# Nanobody substitutions against gliding motility protein GldC

The starting design is a 121-residue nanobody modelled against a largely helical surface of GldC, a gliding motility protein from Cytophagales.

Target sequence: MKESNIRIKVELDEKSIPEKIFWKADDSDQVGLSETKAFDLNIWDHERKETLRIGLWGKEMTVEEMKFFYIDAIGGIAQNIFTATGDEKMASEIHKMCQKLSDHVKETTNKGK

Starting nanobody: EVQLVESGGGLVQPGGSLTLSCAASGSTIRSYDLAWYRQAPGKKRELVAGIMTNGSTKYMDSVKGRFTISRDNAKNSVYLQMNSLRAEDTAVYYCTAVGWDRRDPELLLYWGQGTLVTVSS

Structure prediction before any mutation:
Amino acid sequence: MKESNIRIKVELDEKSIPEKIFWKADDSDQVGLSETKAFDLNIWDHERKETLRIGLWGKEMTVEEMKFFYIDAIGGIAQNIFTATGDEKMASEIHKMCQKLSDHVKETTNKGK
Amino acid sequence: EVQLVESGGGLVQPGGSLTLSCAASGSTIRSYDLAWYRQAPGKKRELVAGIMTNGSTKYMDSVKGRFTISRDNAKNSVYLQMNSLRAEDTAVYYCTAVGWDRRDPELLLYWGQGTLVTVSS
């Protein structure tokens, strides 16, 4: 049996609030742990037939970065859906939604100037 | 822009084997998910097998255990090994590449022109 690990390490401050997040995937080209400001895992629970979501972000992840993070994540899911199922309609609808969301973020950023 | 060219189709007897190849040009496939689709005359095009950038694979039920999709990023190519071929596998087989451009959020989808596989006695 072969195995491969994905590890996430969360450093907490004195009040147990996430301070820094690190990760490593054995199948990657990483040398040691890499730091990140956010992650969002989607894990299928096959017994309950439900998706478990485990998400966390550090203190320095900005609101704008969170918006880009989720738009990019959702777009990547459209790619995965097309590859795994061939359902072009699902992928197309997500693609359209991501374009609308990206336009919305750009408009909000411009108004704040 | 990615250009995809399939090869390796032909006439084969039931129970036989065939290897399809798809060569990409214009851009590296490293960041693309790849797949094989097929279309028999008068039928809708259907997903046969897919392979993600991370190597994860998915197969339609009727080909599980008989077909194997693989990718070789260094050769910019994707393959479909087809074993234990059946008459119902007769179709034009298409290679696809799909990716996500996060800068101008867009789903990029490219198709090859297809290669014919005929399984006949």

All structures and binding effects here are computed, not measured. Numbering runs sequentially along each chain, without an antibody scheme.

The nanobody's CDR3 loop supplies much of the interface. Its Trp100 lies against target Gly75 and Cys98 and hydrogen-bonds to Asp72, while its Leu107 sits among target Ala78, Gln79, Ala91 and His95. In CDR1, Asp33 hydrogen-bonds to target Gln79 and Thr83. Framework residues Tyr37 and Leu47 cover target Phe82, Thr85 and Gly86.

Each variant substitutes residues in the template, the best nanobody so far, and is ranked against it.

## Asp33 to Asn, Gly50 to Met, Arg102 to Lys

What happens when all three CDRs change together?

Result: Binding is predicted to weaken greatly, and no reliable pose emerges. Asn removes the charge facing target Gln79 and Thr83, and Met adds bulk near Thr83. Either might disturb that patch, but their effects cannot be separated.

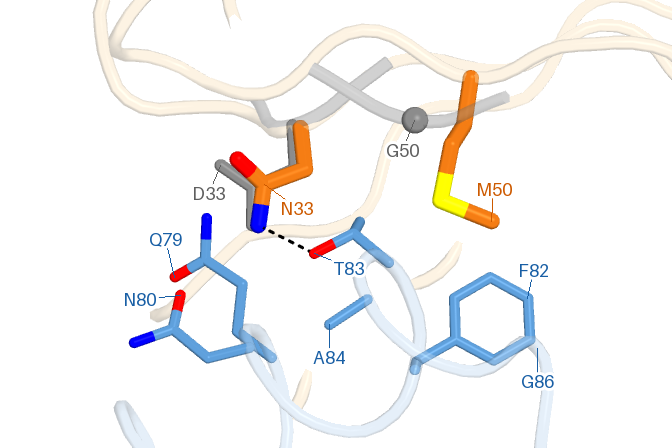
Asp33 to Asn and Gly50 to Met near target Gln79 and Thr83, with old side chains gray, new ones orange and target residues blue. These views use one predicted model apiece and draw its polar contacts as dashes; a bond that most other predictions lack is treated as absent in the text.

## Tyr32 to Arg

How does a positive charge fare at this CDR1 position?

Result: It is predicted to be harmful. Tyr32 only grazes target Gln79, and the variant's placement is uncertain, so the contacts offer no explanation.

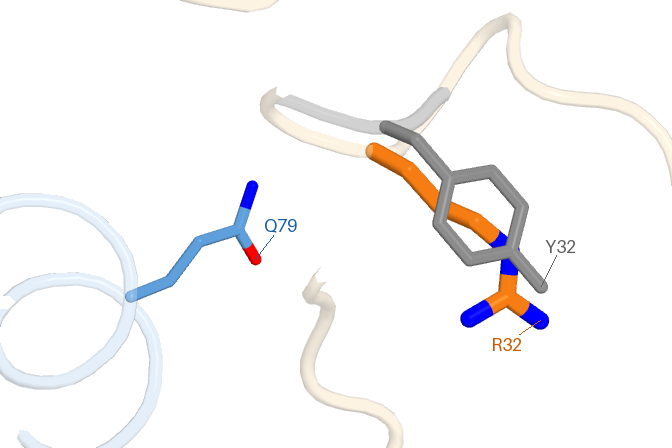
Tyr32 to Arg beside target Gln79.

## Val98 to Tyr, Leu109 to Asp

What do a ring and an acid do in CDR3?

Result: The modelled interface deteriorates. Both original residues rest against target Phe82. No dependable pose is available, but crowding by Tyr or a charge beside that hydrophobic ring could be responsible.

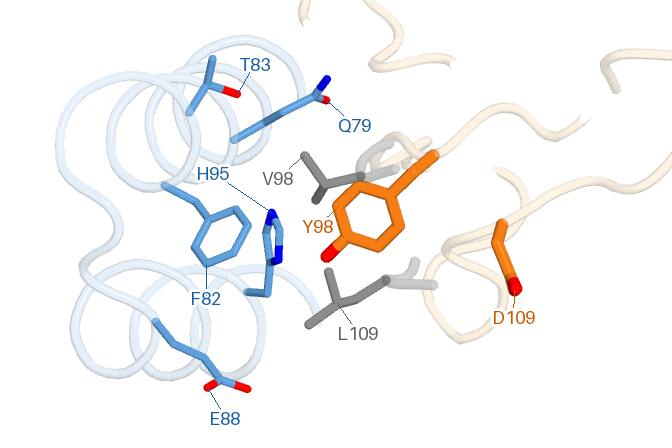
Val98 to Tyr and Leu109 to Asp around target Gln79 and Phe82.

## Asp33 to Glu, Gly50 to Leu, Val98 to Ile

What if these three residues grow?

Result: Predicted binding diminishes sharply, leaving the pose unresolved. The originals face target Gln79, Phe82 and Thr83, where there may be little room for extra atoms.

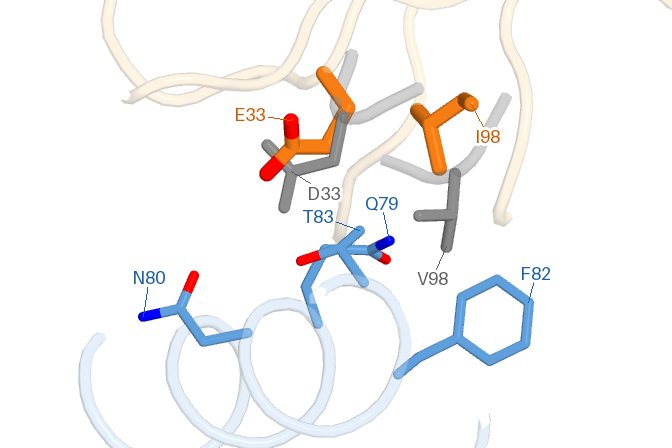
Asp33 to Glu and Val98 to Ile near target Gln79, Phe82 and Thr83.

## Arg102 to Asn

How does a short amide compare with arginine?

Result: It is predicted to weaken binding. Arg102 lies against target Asp72, so Asn may sacrifice reach and charge attraction, though the variant cannot be placed reliably enough to tell.

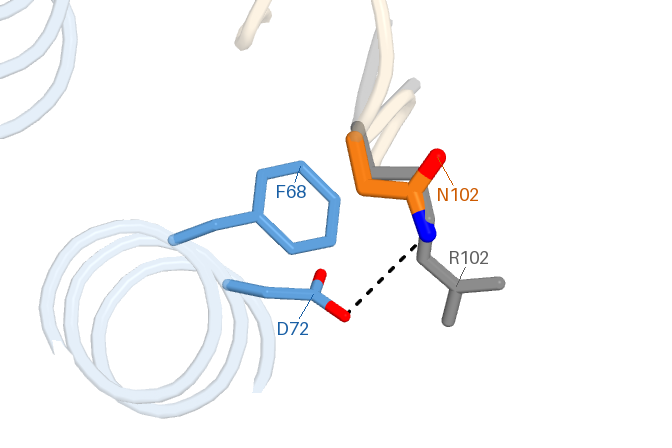
Arg102 to Asn near target Phe68 and Asp72.

## Met52 to Asn, Glu106 to Asp, Leu107 to Tyr

What comes of shortening two side chains and enlarging another?

Result: The combination is predicted to be harmful, with no clear pose. Met52 originally meets target Asn80, and Glu106 brushes target His95. Tyr may fit poorly in Leu107's place between target Ala78 and His95, but it is not tested alone.

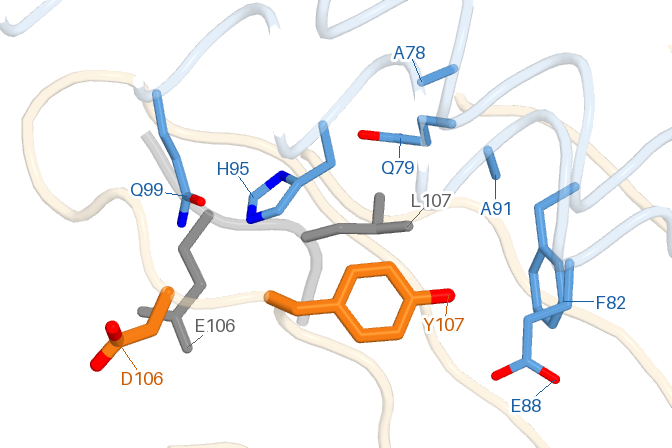
Leu107 to Tyr and Glu106 to Asp near target Ala78, Ala91 and His95.

## Lys58 to Ala, Arg102 to Gly, Pro105 to Asn

What follows from replacing two positive residues and a proline?

Result: The modelled interface improves, and this becomes the template. Ala58 retains contact with target Ala84, while Gly102 scarcely reaches target Asp72. Asn105 trades proline's backbone hydrogen bond to target Gln99 for one to His95, and also bonds to Ser102.

Elsewhere, nanobody Trp100 gains a hydrogen bond to the target's Asp72 backbone and contact with His95, and nanobody Glu106 bonds to target Gln99. The loop may settle better, offsetting the lost arginine, but no single substitution can be credited.

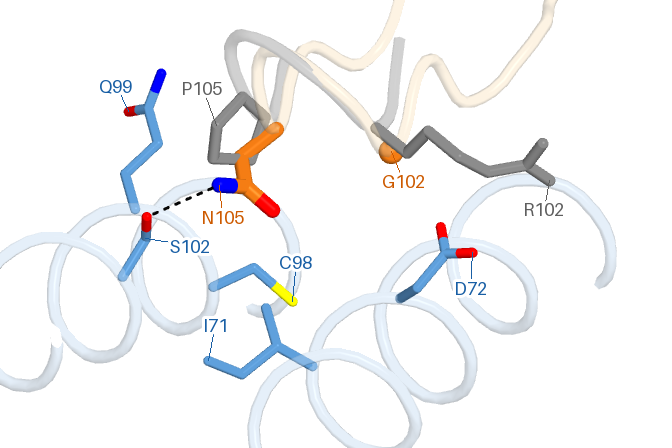
Pro105 to Asn and Arg102 to Gly near target Asp72, Gln99 and Ser102.

## Trp100 to Thr

What does a small, branched residue do here?

Result: It is predicted to weaken binding severely, and no trustworthy pose remains. Trp100 covers target Gly75, Gly76, His95 and Cys98. Glycines leave a helix surface open to a broad ring, and Thr probably can neither fill that space nor reach target Asp72.

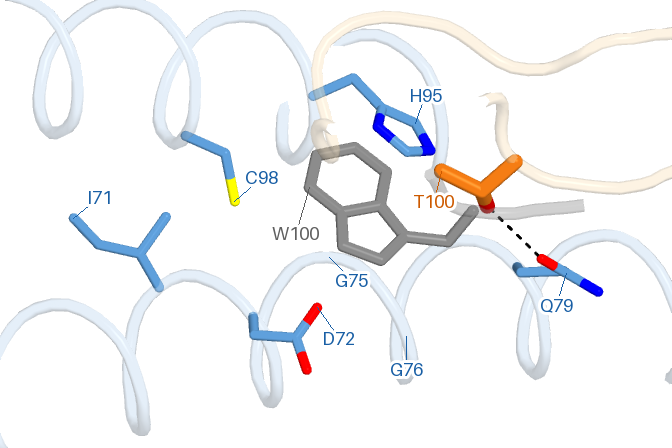
Trp100 to Thr near target Asp72, Gly75, Gly76 and Cys98.

## Gly102 to Arg, Asn105 to Leu

How does arginine fare alongside a new leucine?

Result: The pair is predicted to boost binding and is carried forward. Arg102 meets target Phe68 and Asp72. Leu105 gives up the bond to target Ser102 but rests on Ile71, with backbone hydrogen bonds to His95 and Gln99. The added packing plausibly outweighs nanobody Trp100's lost contact with target His95.

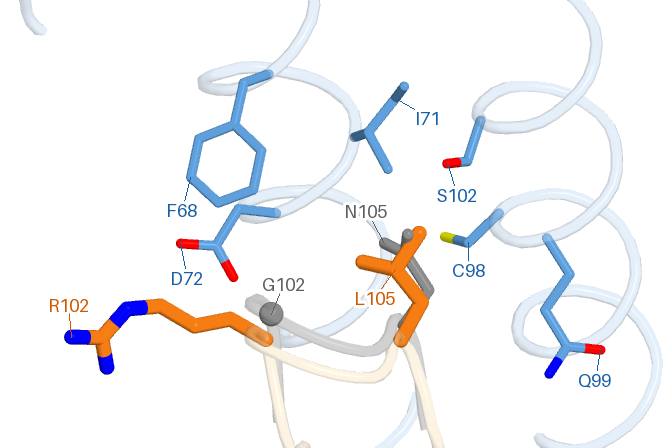
Asn105 to Leu and Gly102 to Arg near target Phe68, Ile71 and Asp72.

## Asp33 to Tyr, Leu34 to Ile, Gly99 to Asn

What if CDR1 gains a ring amid two smaller changes?

Result: The modelled interface deteriorates badly, with no convincing pose. Leu34 and Gly99 make only glancing target contacts, so losing Asp33's hydrogen bonds to target Gln79 and Thr83 is a plausible but unproven cause.

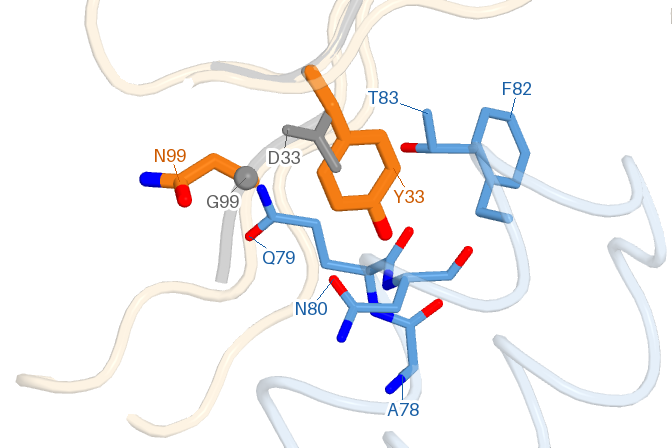
Asp33 to Tyr and Gly99 to Asn, overlaid on the template's pose near target Gln79 and Thr83.

## Ser31 to Val, Leu107 to Phe

How do larger hydrophobic residues fit these positions?

Result: They are predicted to diminish binding. Val31 makes no consistent target contact. Phe107 keeps target Ala91 and His95 but exchanges Ala78 and Gln79 for Phe82. The template's salt bridge from Arg45 to target Glu88 disappears, as does its hydrogen bond from Glu106 to target His95, suggesting a shifted fit.

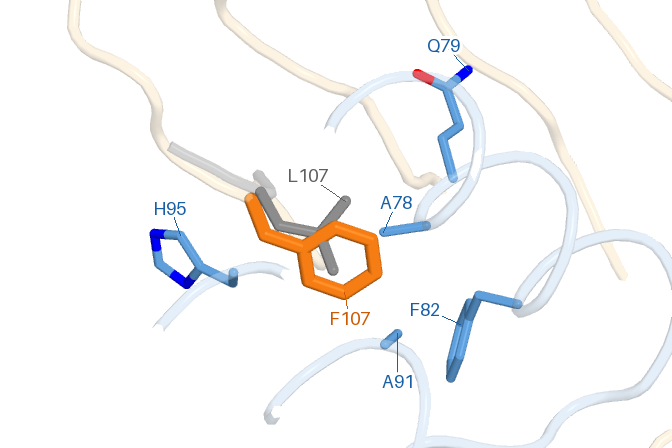
Leu107 to Phe among target Ala78, Phe82, Ala91 and His95.

## Gly99 to Ile

What happens when this CDR3 position acquires a side chain?

Result: The substitution is predicted to be helpful and joins the template. Contacts do not explain why: both residues merely skim target Gln79, and nanobody Glu106 loses hydrogen bonds to target His95 and Gln99. Ile might restrict the loop's flexibility.

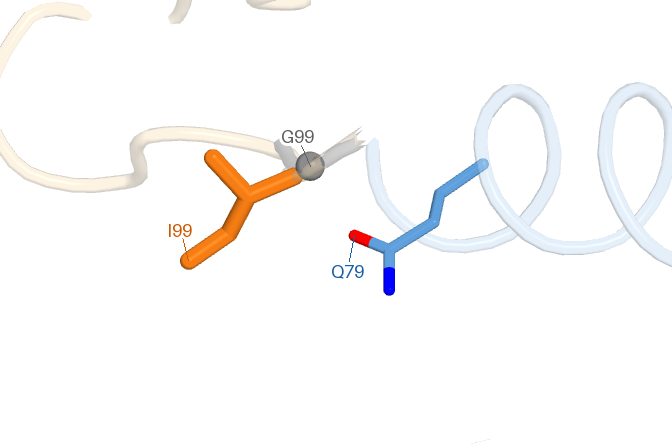
Gly99 to Ile beside target Gln79.

## Met52 to Asn, Leu109 to Ile

What do a CDR2 amide and different CDR3 branching bring?

Result: Together they are predicted to strengthen binding, and both are kept. Asn52 loses methionine's contact with target Asn80 and just brushes Thr83, while Ile109 stays against target Phe82. These contacts leave the gain unexplained.

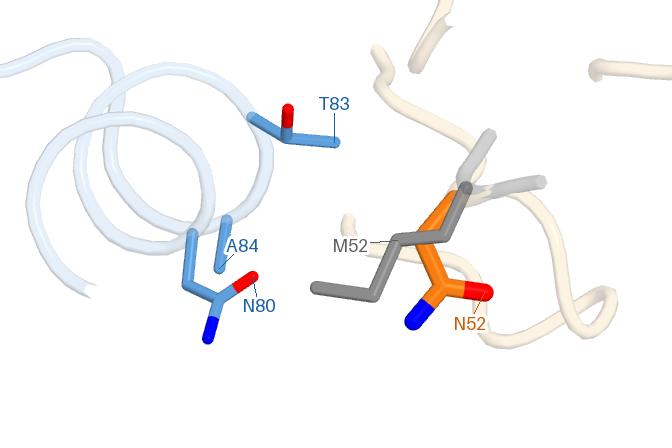
Met52 to Asn near target Asn80, Thr83 and Ala84.

## Ser31 to Thr, Trp100 to Arg

How does arginine compare with tryptophan, alongside a small CDR1 change?

Result: The pair is predicted to be very harmful, and its position on GldC is uncertain. Ser31 is peripheral, so the likelier cause is replacing the flat ring over target Gly75 and Gly76 with a flexible, charged chain.

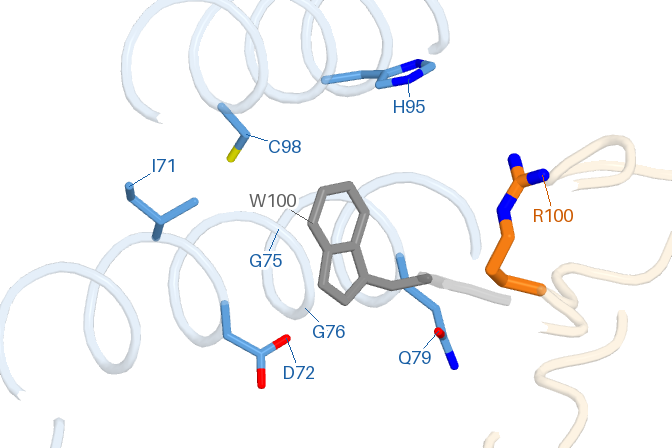
Trp100 to Arg, overlaid on the template's pose near target Asp72, Gly75 and Gly76.

## Ile51 to Tyr, Trp100 to Tyr, Ile109 to Val

What is the effect of two tyrosines and a valine?

Result: Predicted binding weakens greatly. Tyr100 still covers target Gly75 and Gly76 but loses the Cys98 contact and the hydrogen bonds to Asp72. Positions 51 and 109 keep their contacts. Nanobody Leu107 loses packing against target Ala91 and His95, and nanobody Tyr37 loses a bond to the target's Phe82 backbone, suggesting wider disruption.

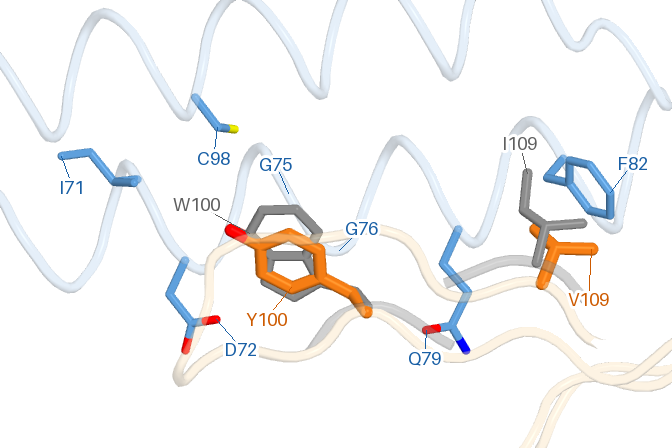
Trp100 to Tyr and Ile109 to Val near target Asp72, Gly75 and Phe82.

## Ile99 to Asp, Trp100 to Tyr

How does tyrosine behave with an acidic neighbour?

Result: The modelled interface deteriorates sharply. Asp99 remains marginal to target Gln79. Tyr100 retains target Gly75 and Gln79 but loses Asp72, Gly76 and Cys98, and nanobody Tyr37, Leu105 and Leu107 also shed contacts. An aromatic ring alone seems insufficient at position 100.

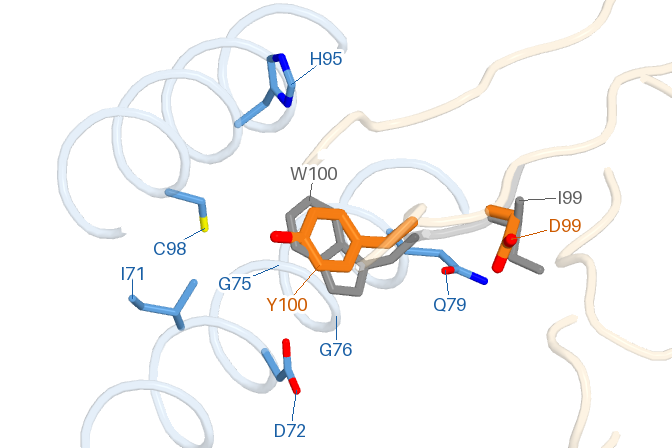
Trp100 to Tyr and Ile99 to Asp near target Asp72, Gly75 and Gln79.

## Arg102 to Lys

What if one positive residue replaces another?

Result: The swap is predicted to be harmless but brings no clear gain, so the template stays. Arg102 forms a salt bridge with target Asp72, whereas Lys only grazes Phe68 and Asp72. That bridge therefore appears dispensable.

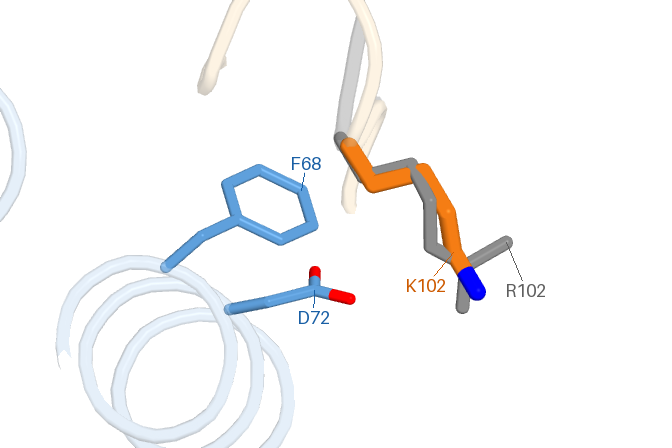
Arg102 to Lys near target Phe68 and Asp72.

## Which design ranks highest?

The best design carries Met52 to Asn, Lys58 to Ala, Gly99 to Ile, Pro105 to Leu and Leu109 to Ile. Its interface is confidently modelled, and it is predicted to bind far better than the start.

Final nanobody: EVQLVESGGGLVQPGGSLTLSCAASGSTIRSYDLAWYRQAPGKKRELVAGINTNGSTAYMDSVKGRFTISRDNAKNSVYLQMNSLRAEDTAVYYCTAVIWDRRDLELLIYWGQGTLVTVSS

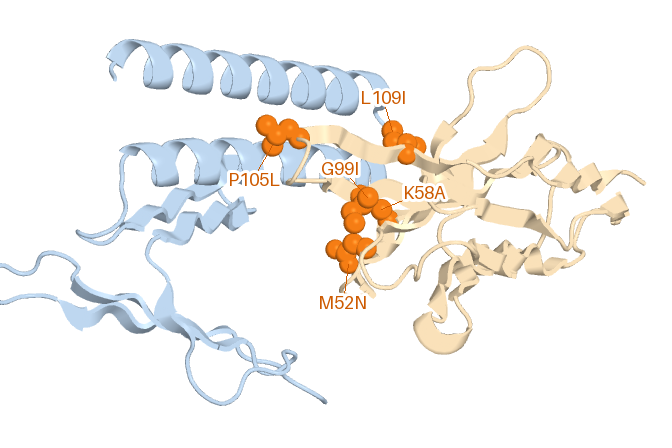
The final complex, with GldC pale blue, the nanobody pale orange and side chains that differ from the start as orange spheres.

## What does GldC want from a binder?

The predictions favor Trp100 most clearly, covering target Gly75, Gly76 and Cys98 while hydrogen-bonding to Asp72. They also favor Asp33 facing target Gln79 and Thr83, although it is only ever changed alongside other residues.

Around these, the preferred side chains are aliphatic: Leu105 on target Ile71, Leu107 between target Ala78 and His95, and Val98 and Ile109 on target Phe82. Framework Tyr37 and Trp111 also meet that ring, and framework Arg45 pairs with target Glu88. Nanobody position 102 accepts Arg or Lys, and position 99 prefers Ile to Gly.

The predictions argue against replacing Trp100 or putting Arg at nanobody position 32. On the less direct evidence of combined substitutions, they also discourage replacing Asp33, adding bulk at 50 or 98, placing an aromatic ring at 107, or introducing an acid at 109.